Interviewer: What surface does this minibinder cover on its target, the lysozyme inhibitor LprI-like N-terminal domain-containing protein from Pseudomonadota?

The target sequence is: MLLPCRANAQTAPNYDALYSACVDEHGPINNAVVEVCSNRVSERAKLEITRHYQAIHARLSADHPEDAAKFEESQKAWLKYRNTHCGLAGAYVGSPMYGYCPMKLNADRAAELRELNGE

The 63-residue starting binder is: MLTFEDFKNDPELKKKAKELARREKSGEISFDEFVEELDELAKENGISYVEFWEILLYVYDEV

Folding the sequences together gives this model.
């Protein structure tokens, strides 16, 4: 009994699928294709992150302002983590990670905030 | 109050914000200093904290 699953699944992006479709559209994979497709998917994921952040922050500010402050700190900490980790991934795993790593972390964060926003 | 769209259409404000991001990425200032200075820049220009988060995410990725 997953009654509204269809509605939630239809509104929740599948970022892995979006990335794969972009790569298929651009032909043989190479570093330039990874960069383009990572950036495109990242832009979609960042829009979802922002939408959820604004909604959650507004509700917490109205109902639990101490938790709004904690939420602000969690978002800043996440951004700092994303940037430092992906910088290491680019330097030590390979240069395509400068784009691919943030795409994956943006998609993960969008999902975390989606759940926190009750979607 | 200024929105993220107003920020994107203000080349002087964008230049100042991007310079802060460059200083952080070069190690001249820490990430916490970058966030604090960007927040001050946003407040000086009437940008709400909610819009500030969107500006922070946008600016940091463009540098």
């Amino acid at each position: 009994m997953l009654l509204p699953c269809r509605a939630n699944a239809q509104t929740a992006p599948n970022y892995d699928a979006l990335y794969s479709a972009c790569v298929d559209e651009h032909g043989p994979i190479n570093n330039a294709v990874v960069e383009v497709c990572s950036n495109r998917v990242s832009e979609r994921a960042k829009l979802e992150i922002t939408r959820h952040y604004q909604a959650i922050h507004a509700r917490l500010s109205a109902d639990h302002p101490e938790d709004a402050a904690k939420f602000e700190e969690s978002q800043k900490a996440w951004l700092k983590y994303r940037n430092t980790h992906c910088g290491l991934a680019g330097a030590y795993v390979g240069s395509p990670m400068y784009g691919y790593c943030p795409m994956k972390l943006n998609a993960d964060r969008a999902a975390e905030l989606r759940e926190l926003n009750g979607e | 109050m200024l929105t993220f769209e107003d920020f994107k259409n203000d080349p002087e404000l964008k230049k100042k914000a991007k310079e802060l991001a460059r200083r952080e990425k070069s190690g001249e200032i820490s990430f916490d200093e970058f966030v604090e200075e960007l927040d001050e820049l946003a407040k000086e220009n009437g940008i709400s904290y909610v819009e500030f988060w969107e500006i922070l995410l946008y600016v940091y990725d463009e540098v």

Designer: It covers a helical face where hydrophobic side chains lie among lysines, an arginine and other polar groups. All structures and outcomes here are computed, so they are plausible predictions without experimental confirmation. Each binder mutant is built on and compared with the incumbent, the best design so far.

Interviewer: What does Asp61Asn do in the binder's fourth helix?

Designer: The calculation strongly disfavors it. Asp61 forms salt bridges with target Lys46 and Arg82, and the mutant cannot be placed reliably. Asparagine is similar in size but neutral, so the charge probably matters.

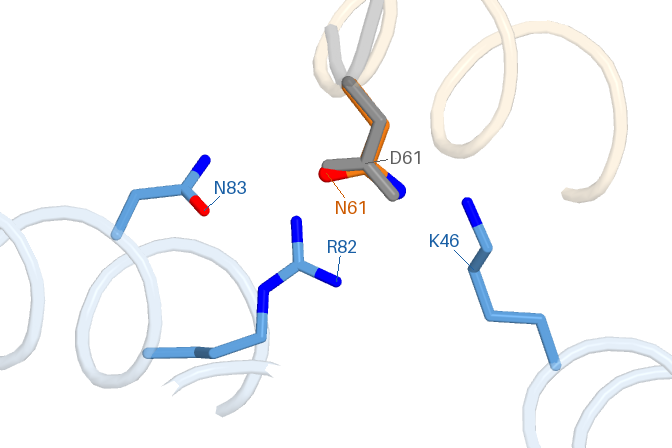
Asp61Asn overlaid on the incumbent's pose, with the old side chain gray, the new orange, and target Lys46, Arg82 and Asn83 blue. Only one of the repeated predictions is pictured each time, with dashes for its possible hydrogen bonds; some don't hold up in repeat predictions, and the text doesn't count them.

Interviewer: And Phe31Leu, in the third helix?

Designer: It is disfavored. Phe31 rests against target Leu79 and Lys80, whereas leucine leaves the docking uncertain. It may cover that patch less well than a broad ring.

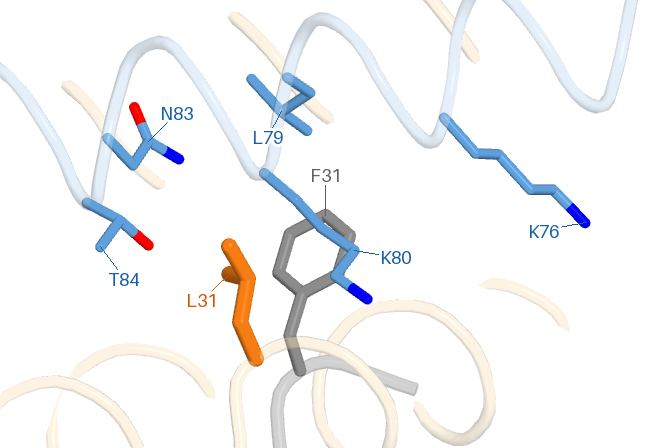
Phe31Leu beside target Leu79 and Lys80.

Interviewer: How does Asp32Lys + Leu56Phe fare?

Designer: It is heavily disfavored, with no dependable placement. Binder Asp32 pairs with target Lys80, and binder Leu56 touches target Leu79. Charge repulsion, crowding or both could be responsible.

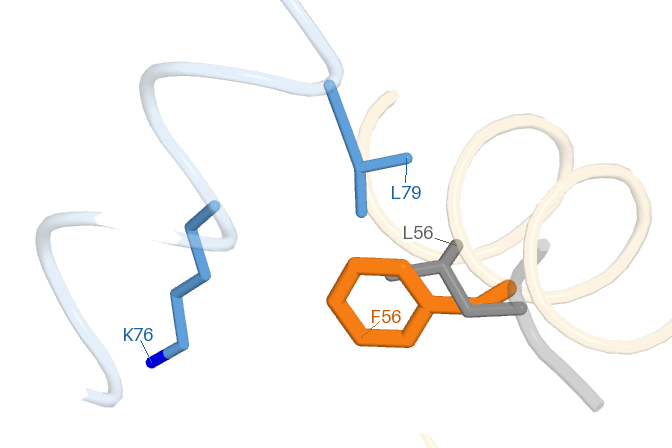
Leu56Phe near target Lys76 and Leu79.

Interviewer: What about Tyr49Met + Asp61Tyr?

Designer: This mutant is strongly disfavored, and its position is unresolved. It removes the ring lying against target His57 and Glu72 along with the acid at binder position 61, so either substitution could contribute.

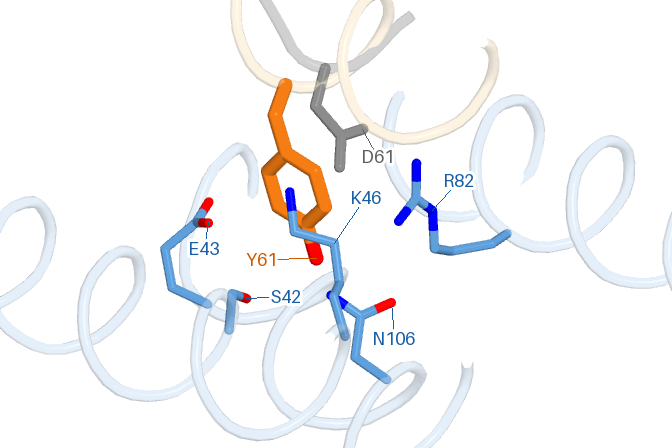
Asp61Tyr overlaid on the incumbent's pose near target Lys46 and Arg82.

Interviewer: And Asp32Trp + Tyr60Gln?

Designer: The calculation disfavors the pair and finds no convincing arrangement. Tryptophan cannot form the salt bridge to target Lys80, while glutamine replaces a ring that meets target Asn83. Their effects cannot be separated.

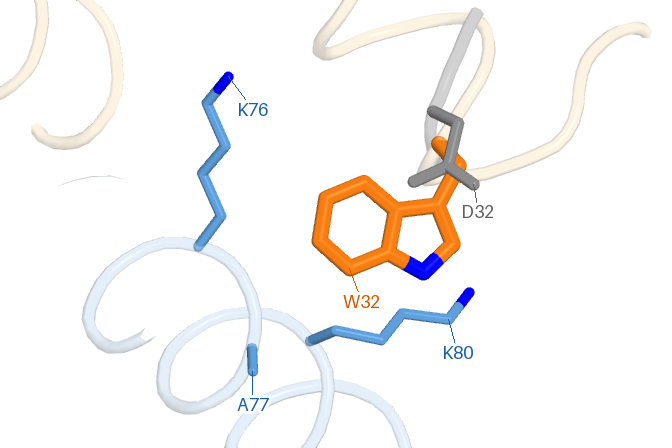
Asp32Trp beside target Lys76 and Lys80.

Interviewer: What happens with Asp32Trp + Trp53Thr?

Designer: It is sharply disfavored, without a trustworthy complex. Binder Trp53 nestles among target Tyr53, Gln75, Trp78 and Leu79. Threonine may leave that space underfilled, compounding the loss of the acid.

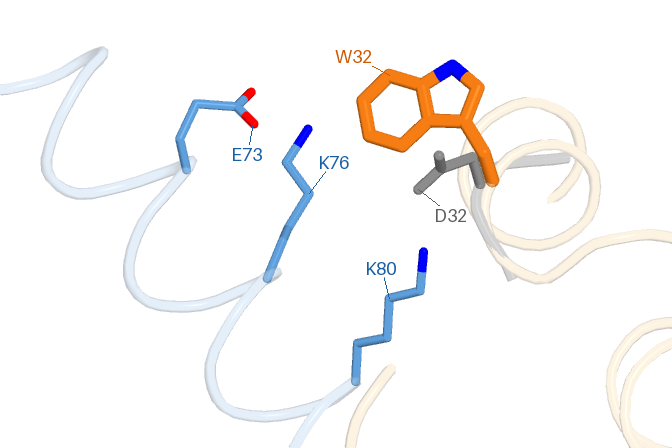
Asp32Trp overlaid on the incumbent's pose near target Glu73, Lys76 and Lys80.

Interviewer: And Trp53Leu alone?

Designer: The calculation rates it about level, so the incumbent stays. Leucine still reaches target Tyr53 and Gln75. Meanwhile, binder Leu57 picks up target Trp78, and binder Tyr49 hydrogen-bonds to target Lys76, perhaps compensating for the smaller side chain.

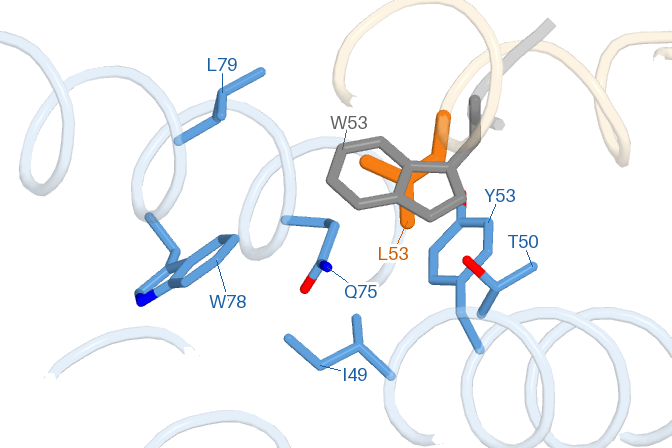
Trp53Leu among target Tyr53, Gln75, Trp78 and Leu79.

Interviewer: What about Trp53Leu + Asp61Glu?

Designer: That is strongly disfavored, and the docking becomes unreliable. Since leucine alone is tolerated, suspicion falls on glutamate or the combination. Pairing with target Lys46 and Arg82 may depend on length as well as charge.

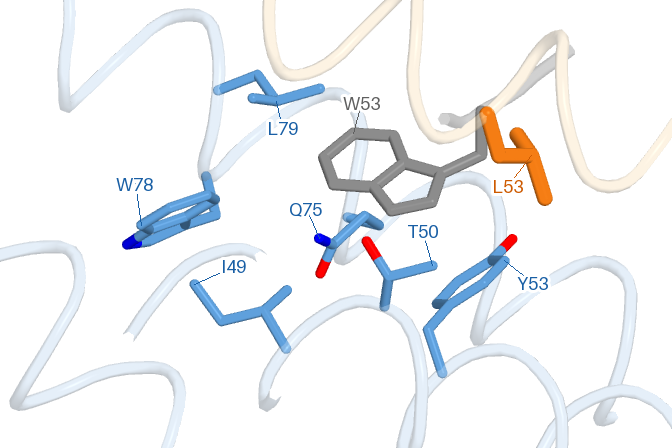
Trp53Leu with target Ile49, Thr50, Tyr53 and Trp78.

Interviewer: How does Val50Pro + Tyr60Leu compare?

Designer: It is favored and becomes the incumbent. Where valine simply touches target Gln54, proline makes a backbone hydrogen bond to it, possibly helped by its rigidity. Further along the fourth helix, position 60 trades contact with target Asn83 for the hydrophobic target Leu79. Either change could supply the gain.

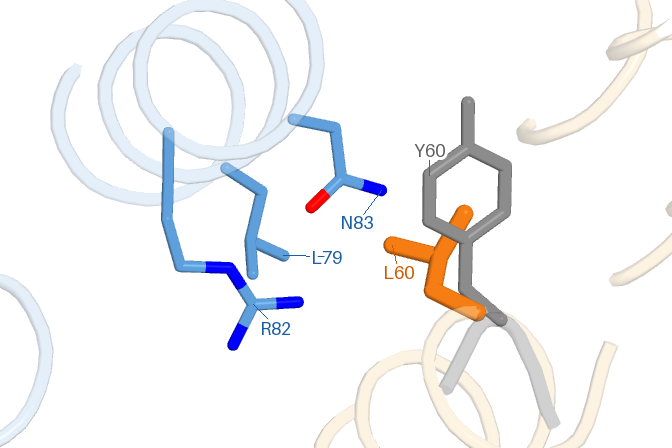
Tyr60Leu near target Leu79, Arg82 and Asn83.

Interviewer: On that background, what does Asp32Ser do?

Designer: The calculation disfavors it heavily and gives no secure placement. Binder Asp32 only grazes target Lys80 in this incumbent, so direct contact hardly explains the drop. Longer-range attraction may matter.

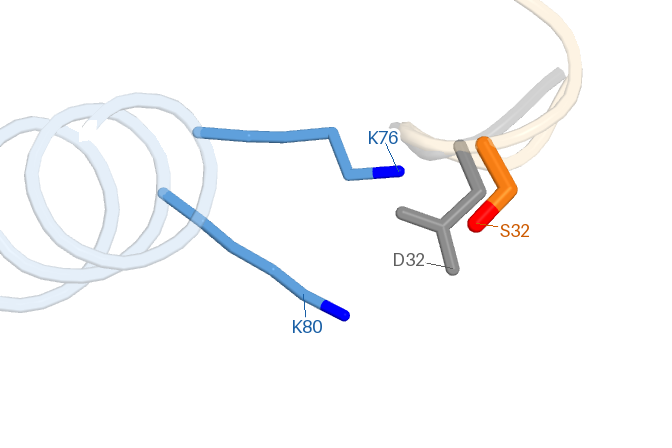
Asp32Ser overlaid on the incumbent's pose near target Lys76 and Lys80.

Interviewer: And Leu56Val + Asp61Ala?

Designer: It is strongly disfavored, with the binder's position in doubt. Valine shortens the side chain facing target Leu79, and alanine cannot pair with target Lys46 and Arg82. That fits the earlier sensitivity at position 61 without isolating it.

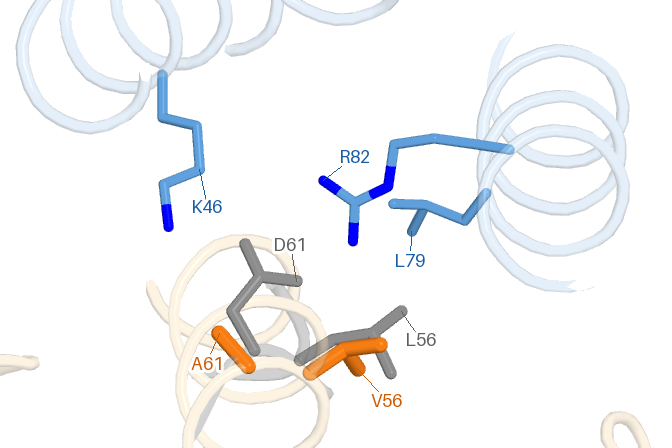
Leu56Val + Asp61Ala overlaid on the incumbent's pose near target Lys46, Leu79 and Arg82.

Interviewer: What does Leu60Ser do?

Designer: The calculation strongly favors it, and it is carried forward. Leucine's contact with target Leu79 gives way to a hydrogen bond with target Asn83. Binder Trp53 also reaches target Ile49, and binder Glu54 hydrogen-bonds to target Gln54. A small polar residue may let the helix settle more snugly.

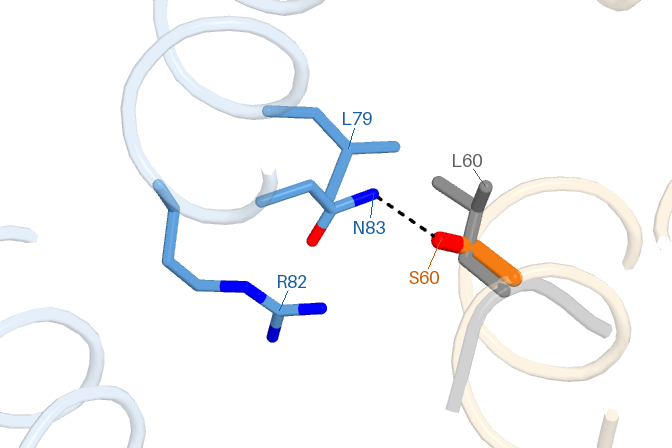
Leu60Ser beside target Leu79, Arg82 and Asn83.

Interviewer: How about Val35Gln + Ser60Trp?

Designer: It is disfavored by a wide margin. Glutamine keeps valine's contact with target Lys76, and tryptophan still hydrogen-bonds to target Asn83. However, binder Pro50 loses its bond to target Gln54, and binder Trp53 loses target Ile49 and a hydrogen bond to target Thr50. Added bulk may shift the helix.

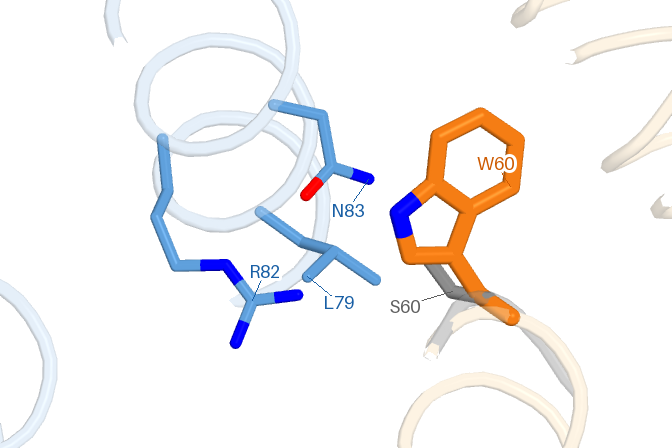
Ser60Trp beside target Leu79, Arg82 and Asn83.

Interviewer: And Asp32Ser + Val35Ile?

Designer: This pair is strongly disfavored and cannot be docked with confidence. In this incumbent, Asp32 forms a salt bridge with target Lys80 and Val35 touches target Lys76. Losing the acid plausibly hurts again, while isoleucine's share is unknown.

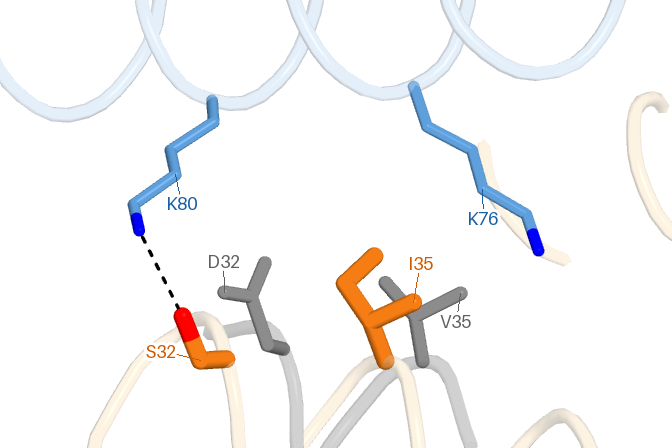
Asp32Ser + Val35Ile near target Lys76 and Lys80.

Interviewer: What comes of Ala21Leu + Tyr49Glu?

Designer: The calculation is essentially indifferent, so neither is kept. Position 21, in the second helix, has no lasting target contact either way. Glutamate retains tyrosine's contacts with target His57 and Glu72 and adds a hydrogen bond to target Tyr53, while binder Pro50 leans on target Gln54. Repulsion from target Glu72 may offset these gains.

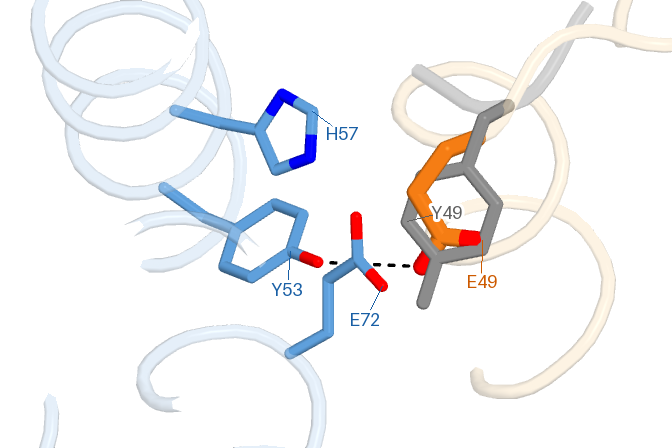
Tyr49Glu among target Tyr53, His57 and Glu72.

Interviewer: And Pro50Leu + Glu51Val?

Designer: It is heavily disfavored. Leucine touches target His57 in place of proline's bond to target Gln54, and valine loses glutamate's faint contact with that glutamine. New contacts appear elsewhere, but binder Asp32 loses its salt bridge and binder Trp53 its contact with target Ile49 and bond to target Thr50, suggesting a shifted fit.

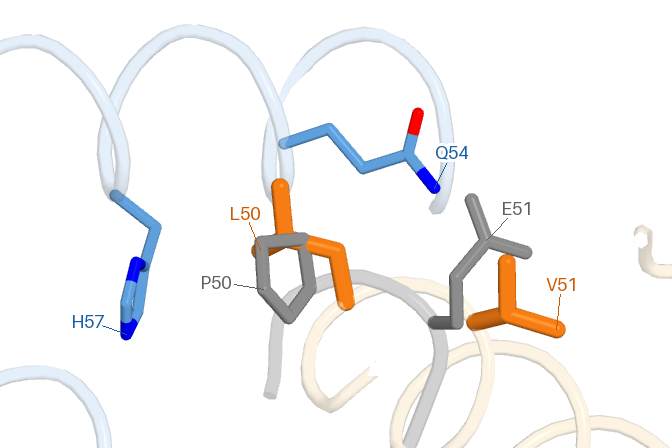
Pro50Leu + Glu51Val near target Gln54 and His57.

Interviewer: What about Phe31Asp?

Designer: The calculation strongly disfavors it. Aspartate gains a salt bridge to target Lys80 but abandons target Leu79. As with leucine here, the ring's broad hydrophobic coverage seems hard to replace.

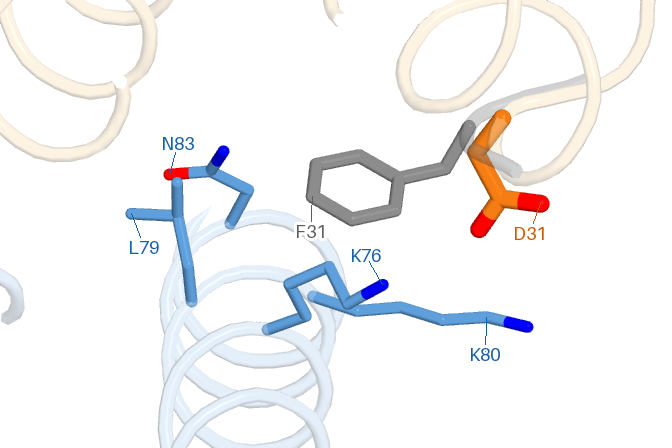
Phe31Asp beside target Leu79 and Lys80.

Interviewer: How does Leu2Lys + Tyr49Glu fare?

Designer: It is favored and becomes the incumbent. Glutamate again hydrogen-bonds to target Tyr53 near the like-charged target Glu72, and binder Pro50 gains contact with target His57. Position 2, in a loop, makes no persistent target contact before or after. Since Ala21Leu + Tyr49Glu is neutral, glutamate cannot take sole credit, and the contacts do not clearly explain the difference.

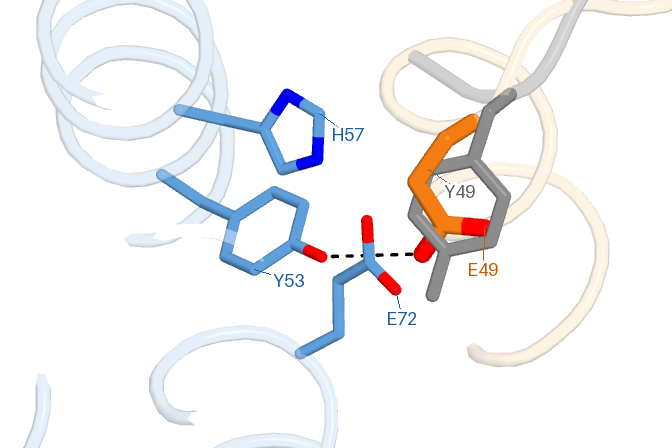
Tyr49Glu with target Tyr53, His57 and Glu72.

Interviewer: Which design ranks highest overall?

Designer: The one carrying Leu2Lys + Tyr49Glu + Val50Pro + Tyr60Ser, which is strongly favored over the start and has a confidently predicted interface.

Its sequence is: MKTFEDFKNDPELKKKAKELARREKSGEISFDEFVEELDELAKENGISEPEFWEILLYVSDEV

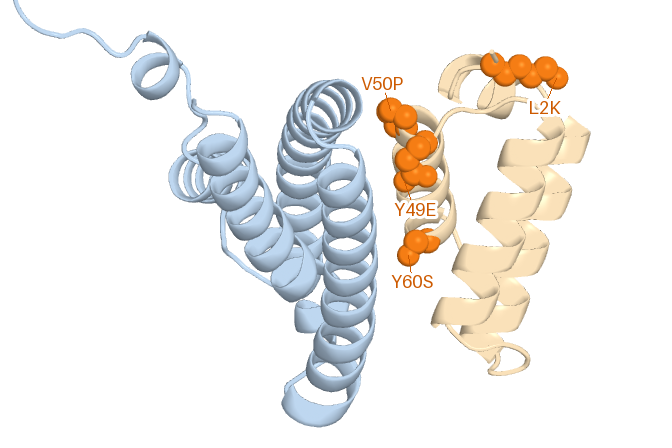
The final complex, with the target pale blue, the binder pale orange and side chains differing from the start as orange spheres.

Interviewer: What does this target want from a binder?

Designer: The predictions favor a hydrophobic center flanked by acids. Binder Phe31, Trp53 and Leu56 surround target Leu79, with leucine a tolerated alternative at 53. Binder Asp32 pairs with target Lys80, and binder Asp61 with target Lys46 and Arg82.

They also favor a small hydrogen-bonding serine at binder position 60, facing target Asn83. The leading designs have proline at 50, by target Gln54, and either tyrosine or glutamate at 49.

The predictions argue against removing either aspartate or replacing the ring at 31, even for a new salt bridge. From paired substitutions, and so less certainly, they also discourage a longer acid at 61, threonine at 53 and tryptophan at 60.